# Shaping a nanobody against a YhbY family RNA-binding protein

The starting design is a nanobody of 121 residues that cannot be placed with confidence on its target, a YhbY family RNA-binding protein from Lacticaseibacillus rhamnosus. Every structure and change in binding here is predicted, not measured.

Target: MLTGKQKRYLRSLAMTTKPLIQVGKNGLGDAFVAGVKDAIETRELVKISLLPTADDTPQEVADTLQAAIAGLEVAQIIGRTVIVYKQAEKSEHRRISLEVNAR

Starting design: QVQLVESGGGLVQAGGSLRLSCAASGFTFSISIMHWYRQAPGKEREWVAAIISSGSVTHYADSVKGRFTISRDNAKNTVYLQMNSLKPEDTAVYYCNVEVLMRSGYWEDYWGQGTQVTVSS

This is the structural model for those sequences.
Amino acid sequence: MLTGKQKRYLRSLAMTTKPLIQVGKNGLGDAFVAGVKDAIETRELVKISLLPTADDTPQEVADTLQAAIAGLEVAQIIGRTVIVYKQAEKSEHRRISLEVNAR
Amino acid sequence: QVQLVESGGGLVQAGGSLRLSCAASGFTFSISIMHWYRQAPGKEREWVAAIISSGSVTHYADSVKGRFTISRDNAKNTVYLQMNSLKPEDTAVYYCNVEVLMRSGYWEDYWGQGTQVTVSS
């Protein structure tokens, strides 16, 4: 579980990070979850935006991902964006988690 | 115009030591996480070590733990790799690496040109 200092660090990075993944009409199926899982392994912090055509809510996105991806944490929900964080499984992919863990 | 320039490589006998340096410019070094990687001929590039922005926390690949020490000097924009008890298996080109969050909002990886380390048996 992320501490307040850890969340503050992640939110500061997210302020200037562009959304990497978008949710549209096709919703939150296996392809979406797999895409997030792959992206978060190399980035550790992923900003997800919901397109105007999406039927899902940001909270539903967050809940779906937390249930599907072990160790994934929600750093922020703001407007139509969801910011998720997970320490990479492979040590060579660990980047911002090294800073997070030191806070 | 991010630049990373490694130096300090060379030929050393097994059991010997070398200290690598990486001079950095073109980005805010003091908030960046720095890494060392290496690549032996015919092998994939492998991660060696990482150091957080403050220098207070370091991480190492199992193959180098206890022998290599990563450090940094934020006043000199330089990261170091002290390599002790060198083995022939450590022979590789050593690269420093940084991932930078660009103004575009995208993360980009930058690599130096590398410095050759050769450990003779």

Numbering runs sequentially along each chain rather than by an antibody scheme. Each candidate is built on, and compared with, the baseline: the best design so far.

## I33→P

Does I33→P hurt or help binding to the target? It is predicted to help greatly. The nanobody now takes a definite position, with P33 in CDR1 against target E99. Proline restricts the backbone, so it may hold this loop in a shape that fits. This candidate becomes the baseline.

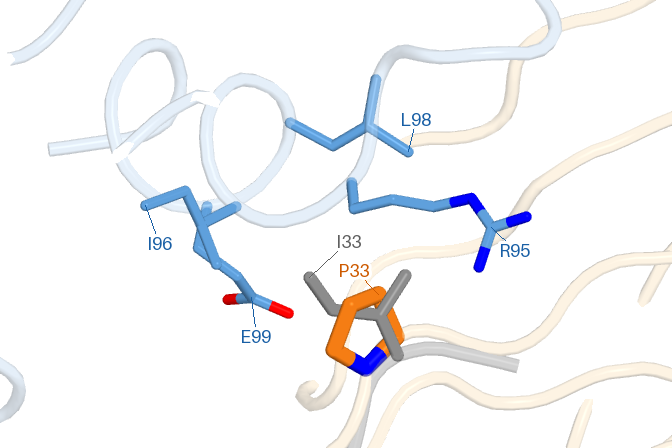
I33→P near target R95, I96, L98 and E99, with the old side chain gray, the new one orange and target residues blue. Throughout, dashed lines are the polar contacts of just the one model drawn; only those that persist from model to model count as bonds in the text.

## H35→Q

Can you tell me whether H35→Q improves or worsens binding? It worsens predicted binding sharply. H35 in CDR1 rests against target R95, and with glutamine the nanobody has no reliable placement. The flat ring probably offers arginine a surface that a flexible amide cannot. We keep histidine.

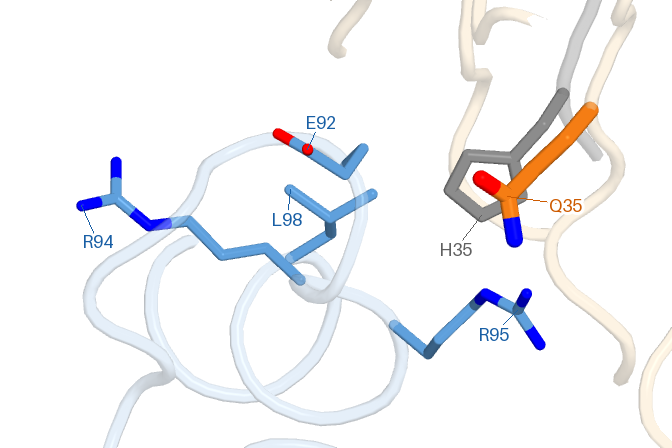
H35→Q with target E92, R94, R95 and L98.

## P33→N

So if I introduce P33→N, does binding go down? Yes, predicted binding drops steeply. Proline lies against target E99, whereas asparagine leaves the docking uncertain, as isoleucine does. That supports a role for proline's rigidity, and P33 stays.

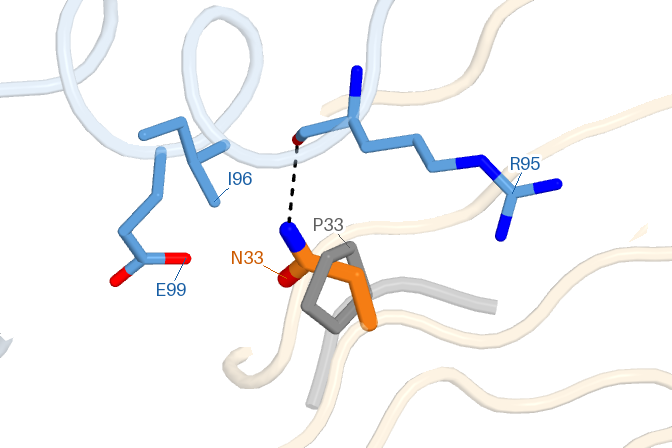
P33→N beside target R95, I96 and E99.

## L101→W

Would L101→W help or hurt the interaction? Hurt, and badly, by prediction. L101 in CDR3 touches target T17, but with tryptophan no convincing complex emerges. The large indole may not fit, and we keep leucine.

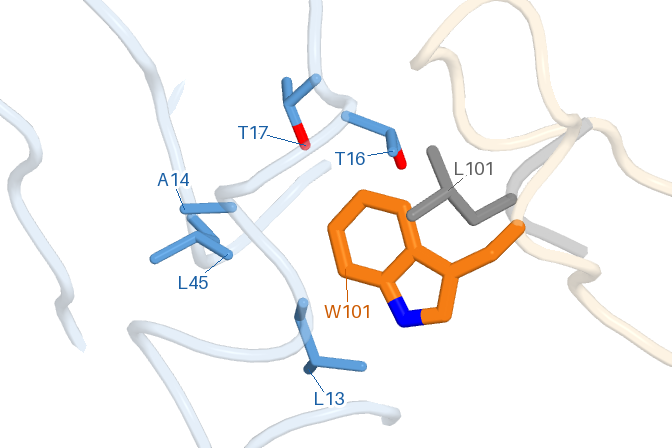
L101→W among target L13, A14, T16, T17 and L45.

## L101→I

Assume we introduce L101→I. Is binding predicted to drop? Yes, a long way. Isoleucine reaches target T16 as well as T17, and binder S104 gains a backbone hydrogen bond to target K18, so the contacts do not explain the loss. Leucine stays; its exact shape may matter.

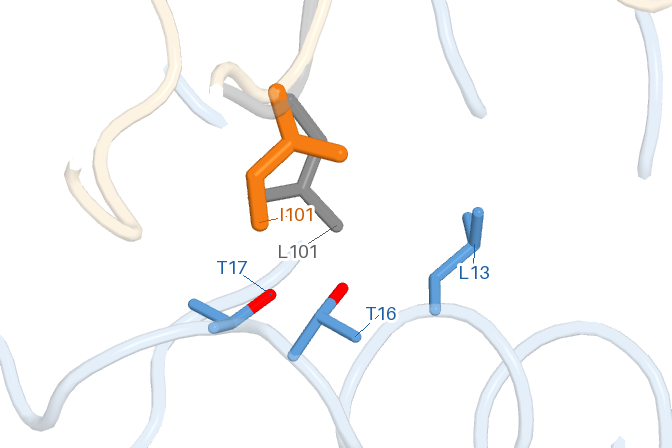
L101→I beside target L13, T16 and T17.

## I52→N/S53→Y

Does I52→N/S53→Y hurt or help? The pair hurts predicted binding severely. In CDR2, residue 52 keeps target L98 but loses target E99. Tyrosine at 53 retains the backbone hydrogen bond to that glutamate but replaces serine's side-chain bond with packing.

Despite gains elsewhere, binder W107 leaves target L13, and binder D109 loses its salt bridge to target R95. We cannot apportion the blame, and neither substitution is kept.

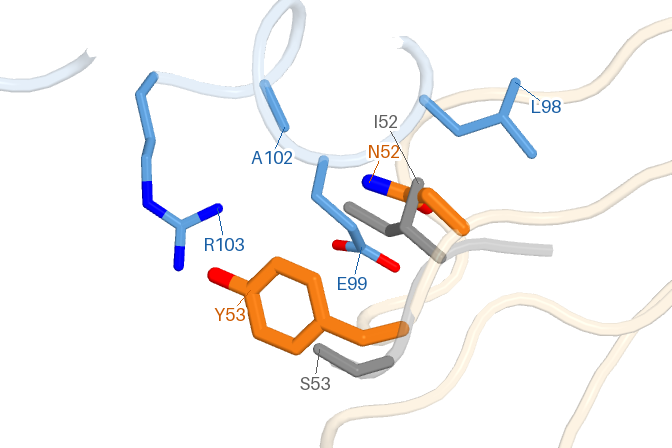
I52→N/S53→Y with target L98, E99, A102 and R103.

## W107→V

Does W107→V improve or worsen binding? The prediction is far worse. W107 in CDR3 lies against target L13, R43 and I96, with a backbone hydrogen bond to R43. Valine is presumably too small to span that patch, and the nanobody's placement becomes uncertain. Tryptophan stays.

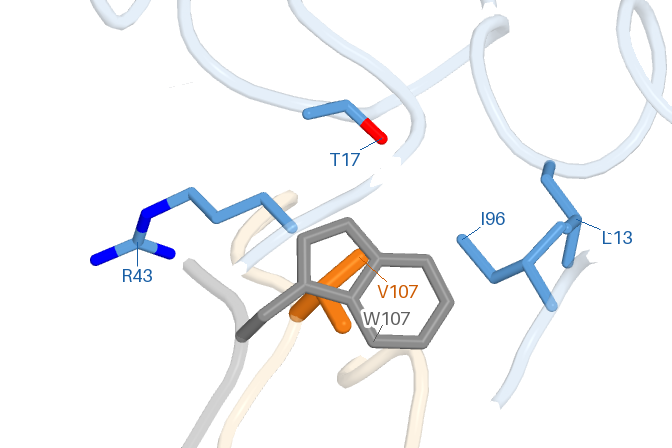
W107→V among target L13, T17, R43 and I96.

## H59→V

If I introduce H59→V, does binding go down? Yes, it is predicted to fall. H59 in CDR2 leans on target L98, which the shorter valine scarcely reaches, and binder E99 stops packing against target R95. Hydrophobicity seems little use without reach, and H59 remains.

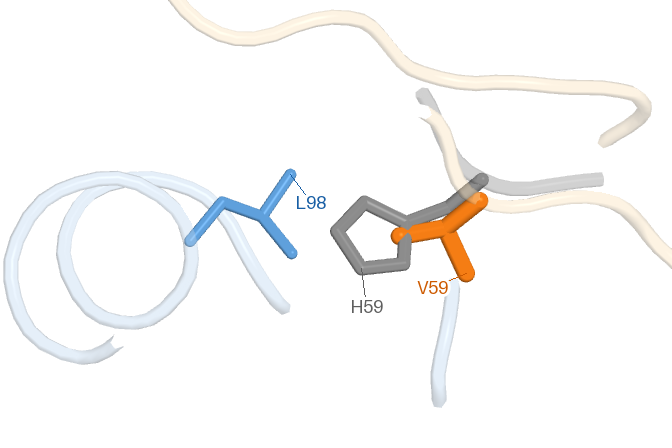
H59→V next to target L98.

## I52→D

Would I52→D help or hurt the interaction? It is expected to help. Aspartate keeps target L98 and adds A102, although packing on target E99 gives way to an awkward meeting of negative charges. Binder P33 gains target R95 and L98, and binder H35 gains target E92.

That closer fit may outweigh losing binder Y37's hydrogen bond to the target E92 backbone and binder D109's salt bridge to target R95. D52 joins the baseline.

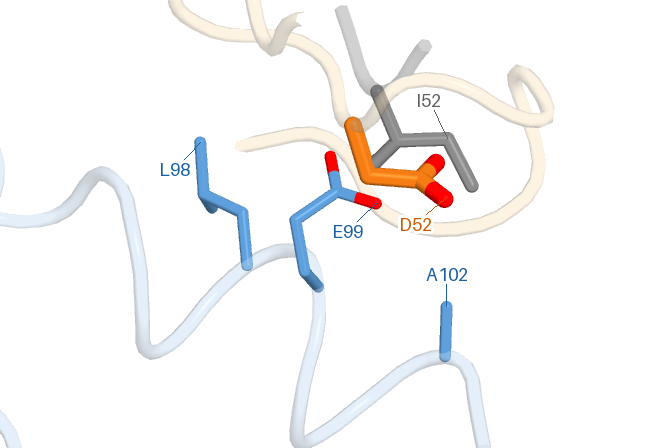
I52→D with target L98, E99 and A102.

## V57→S/E99→F

Suppose the binder receives V57→S/E99→F. Is binding predicted to drop? No, it is predicted to rise. V57 in CDR2 touches target N101 and A102, while serine makes no lasting contact. In CDR3, binder E99 forms salt bridges with target R43 and R95, while phenylalanine packs against both, plausibly because aromatic faces suit arginine.

The binder's Y37 hydrogen bond and D109 salt bridge return, its W107 hydrogen-bonds to target T17, and its D52 no longer crowds target E99. Both substitutions enter the baseline, with the credit undivided.

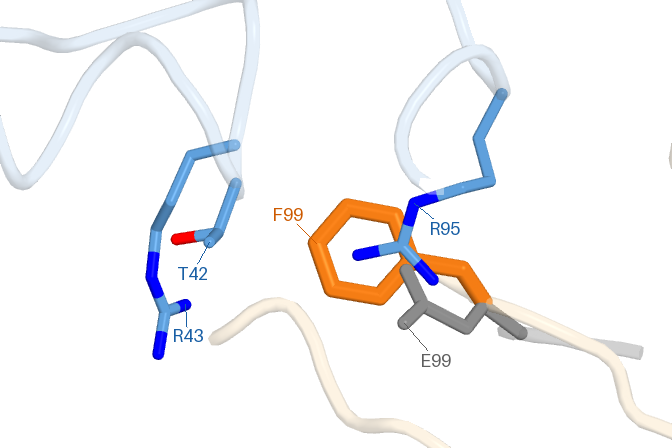
Binder E99→F beside target T42, R43 and R95.

## S53→K

Does S53→K hurt or help binding? It is predicted to hurt greatly. Lysine keeps the backbone hydrogen bond to target E99 and packs there, but loses serine's side-chain bond and brings positive charge near target R103. Binder D52 also approaches target E99 again. The small hydroxyl seems the better match, and it stays.

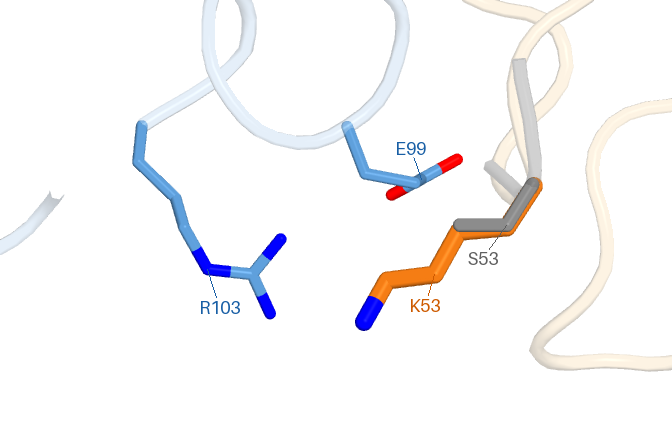
S53→K with target E99 and R103.

## S32→T/H59→K

Can you tell whether S32→T/H59→K improves or worsens binding? It worsens predicted binding. Residue 32 in CDR1 only grazes target E99 either way, while lysine gives up most of histidine's contact with target L98. Binder S104 gains a backbone hydrogen bond to target K18. The loss at L98 echoes H59→V, but either substitution could be responsible, and neither is kept.

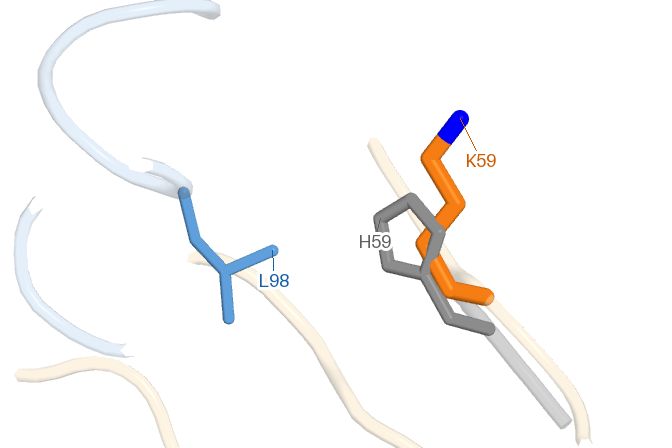
H59→K next to target L98.

## S104→E

So if I introduce S104→E, does binding go down? Yes, computed binding drops. You might expect a salt bridge to target K18, but glutamate at this CDR3 position, like serine, hardly touches it. The contacts leave the decline unexplained, and S104 remains.

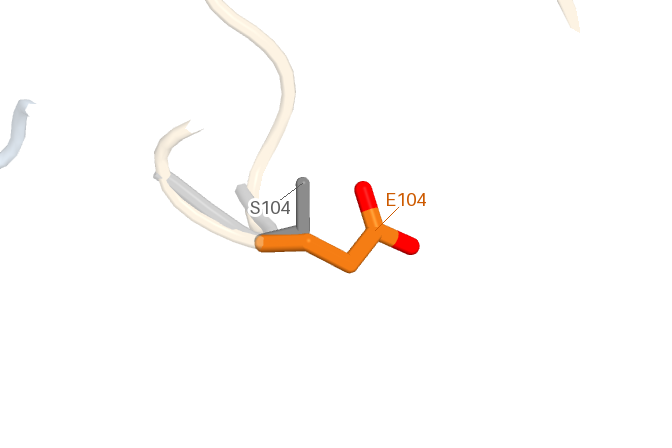
S104→E, with no target residue close enough to draw.

## F99→G

Would F99→G help or hurt? It is predicted to hurt a great deal. Glycine loses target R43 and only brushes R95. Although CDR2 gains some packing, binder H35 loses target R95, and binder G105 and Y106 let go of target K18. The ring appears to support the interface well beyond its own contacts, and we keep it.

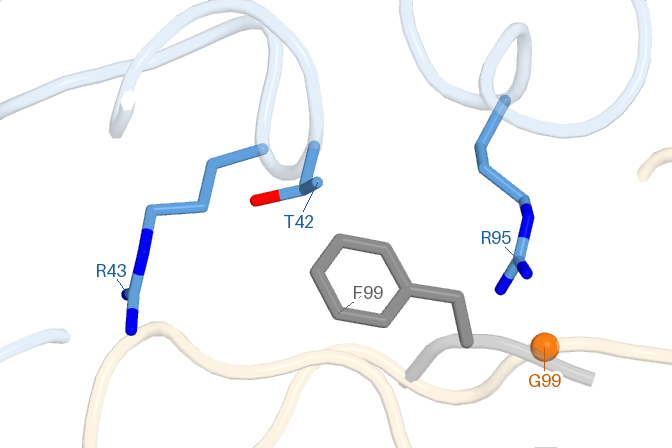
F99→G beside target T42, R43 and R95.

## S32→G

Assume we make S32→G. Is binding predicted to drop? Yes, steeply. Both residues merely skim target E99, so contacts offer no explanation. Glycine might loosen the loop beside binder P33. Serine stays.

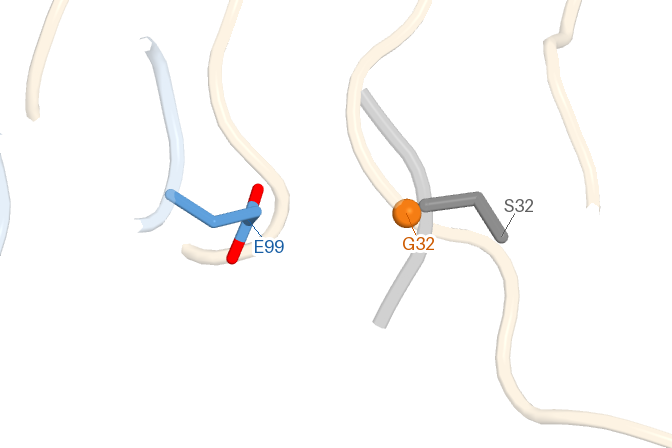
S32→G near target E99.

## I31→V

Does I31→V hurt or help binding? Neither; the prediction is about level. Both side chains at this CDR1 position have only glancing contact with target E99, so trimming a carbon probably matters little. The baseline keeps I31.

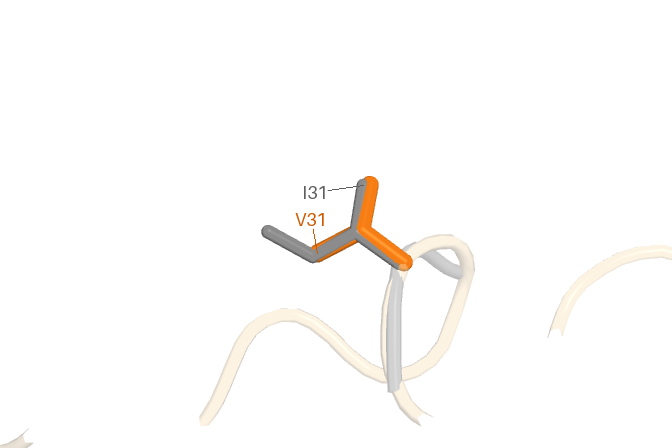
I31→V, with no target residue near enough to show.

## S32→T/F99→L

Does S32→T/F99→L improve or worsen binding? Predicted binding is much worse. Residue 32 remains at the fringe of target E99, while leucine holds target R95 but loses R43. Removing the aromatic ring is a plausible cause, though threonine is never tested alone. Neither is kept.

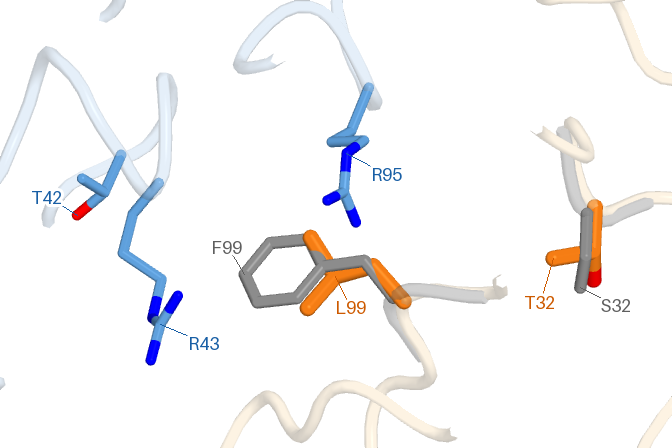
S32→T/F99→L with target T42, R43 and R95.

## I33→P/I52→D/V57→S/E99→F

These substitutions make up the best design overall, which has a confidently modelled interface and is predicted to bind far better than the start.

Final design: QVQLVESGGGLVQAGGSLRLSCAASGFTFSISPMHWYRQAPGKEREWVAAIDSSGSSTHYADSVKGRFTISRDNAKNTVYLQMNSLKPEDTAVYYCNVFVLMRSGYWEDYWGQGTQVTVSS

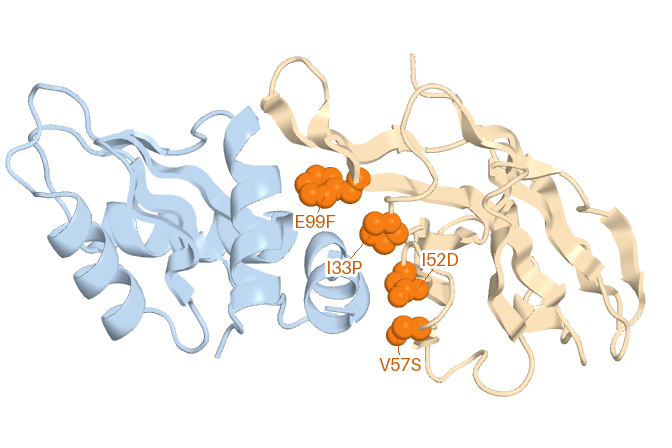
The whole final complex, with the target pale blue, the binder pale orange and side chains that differ from the start as orange spheres.

So what does this target want? Along its stretch from S91 to E99, the predictions favor a binder with proline at 33, histidine at 35 against target R95, aspartate at 52 and histidine at 59 against target L98, and serine at 53 hydrogen-bonded to target E99. The binder's framework helps too, with Y37 bonding to the backbone of target E92 and W47 covering target S91 and E92.

In CDR3, they favor aromatic F99 across target R43 and R95, leucine at 101 against target T16 and T17, broad W107 over target L13 and I96, and acidic D109 paired with target R95. Binder G105 and Y106 hold target K18.

The predictions argue against shrinking the binder's rings at 59, 99 and 107, enlarging S53, or reshaping L101. They also favor keeping serine at 32 and 104, even though those side chains make little contact with the target.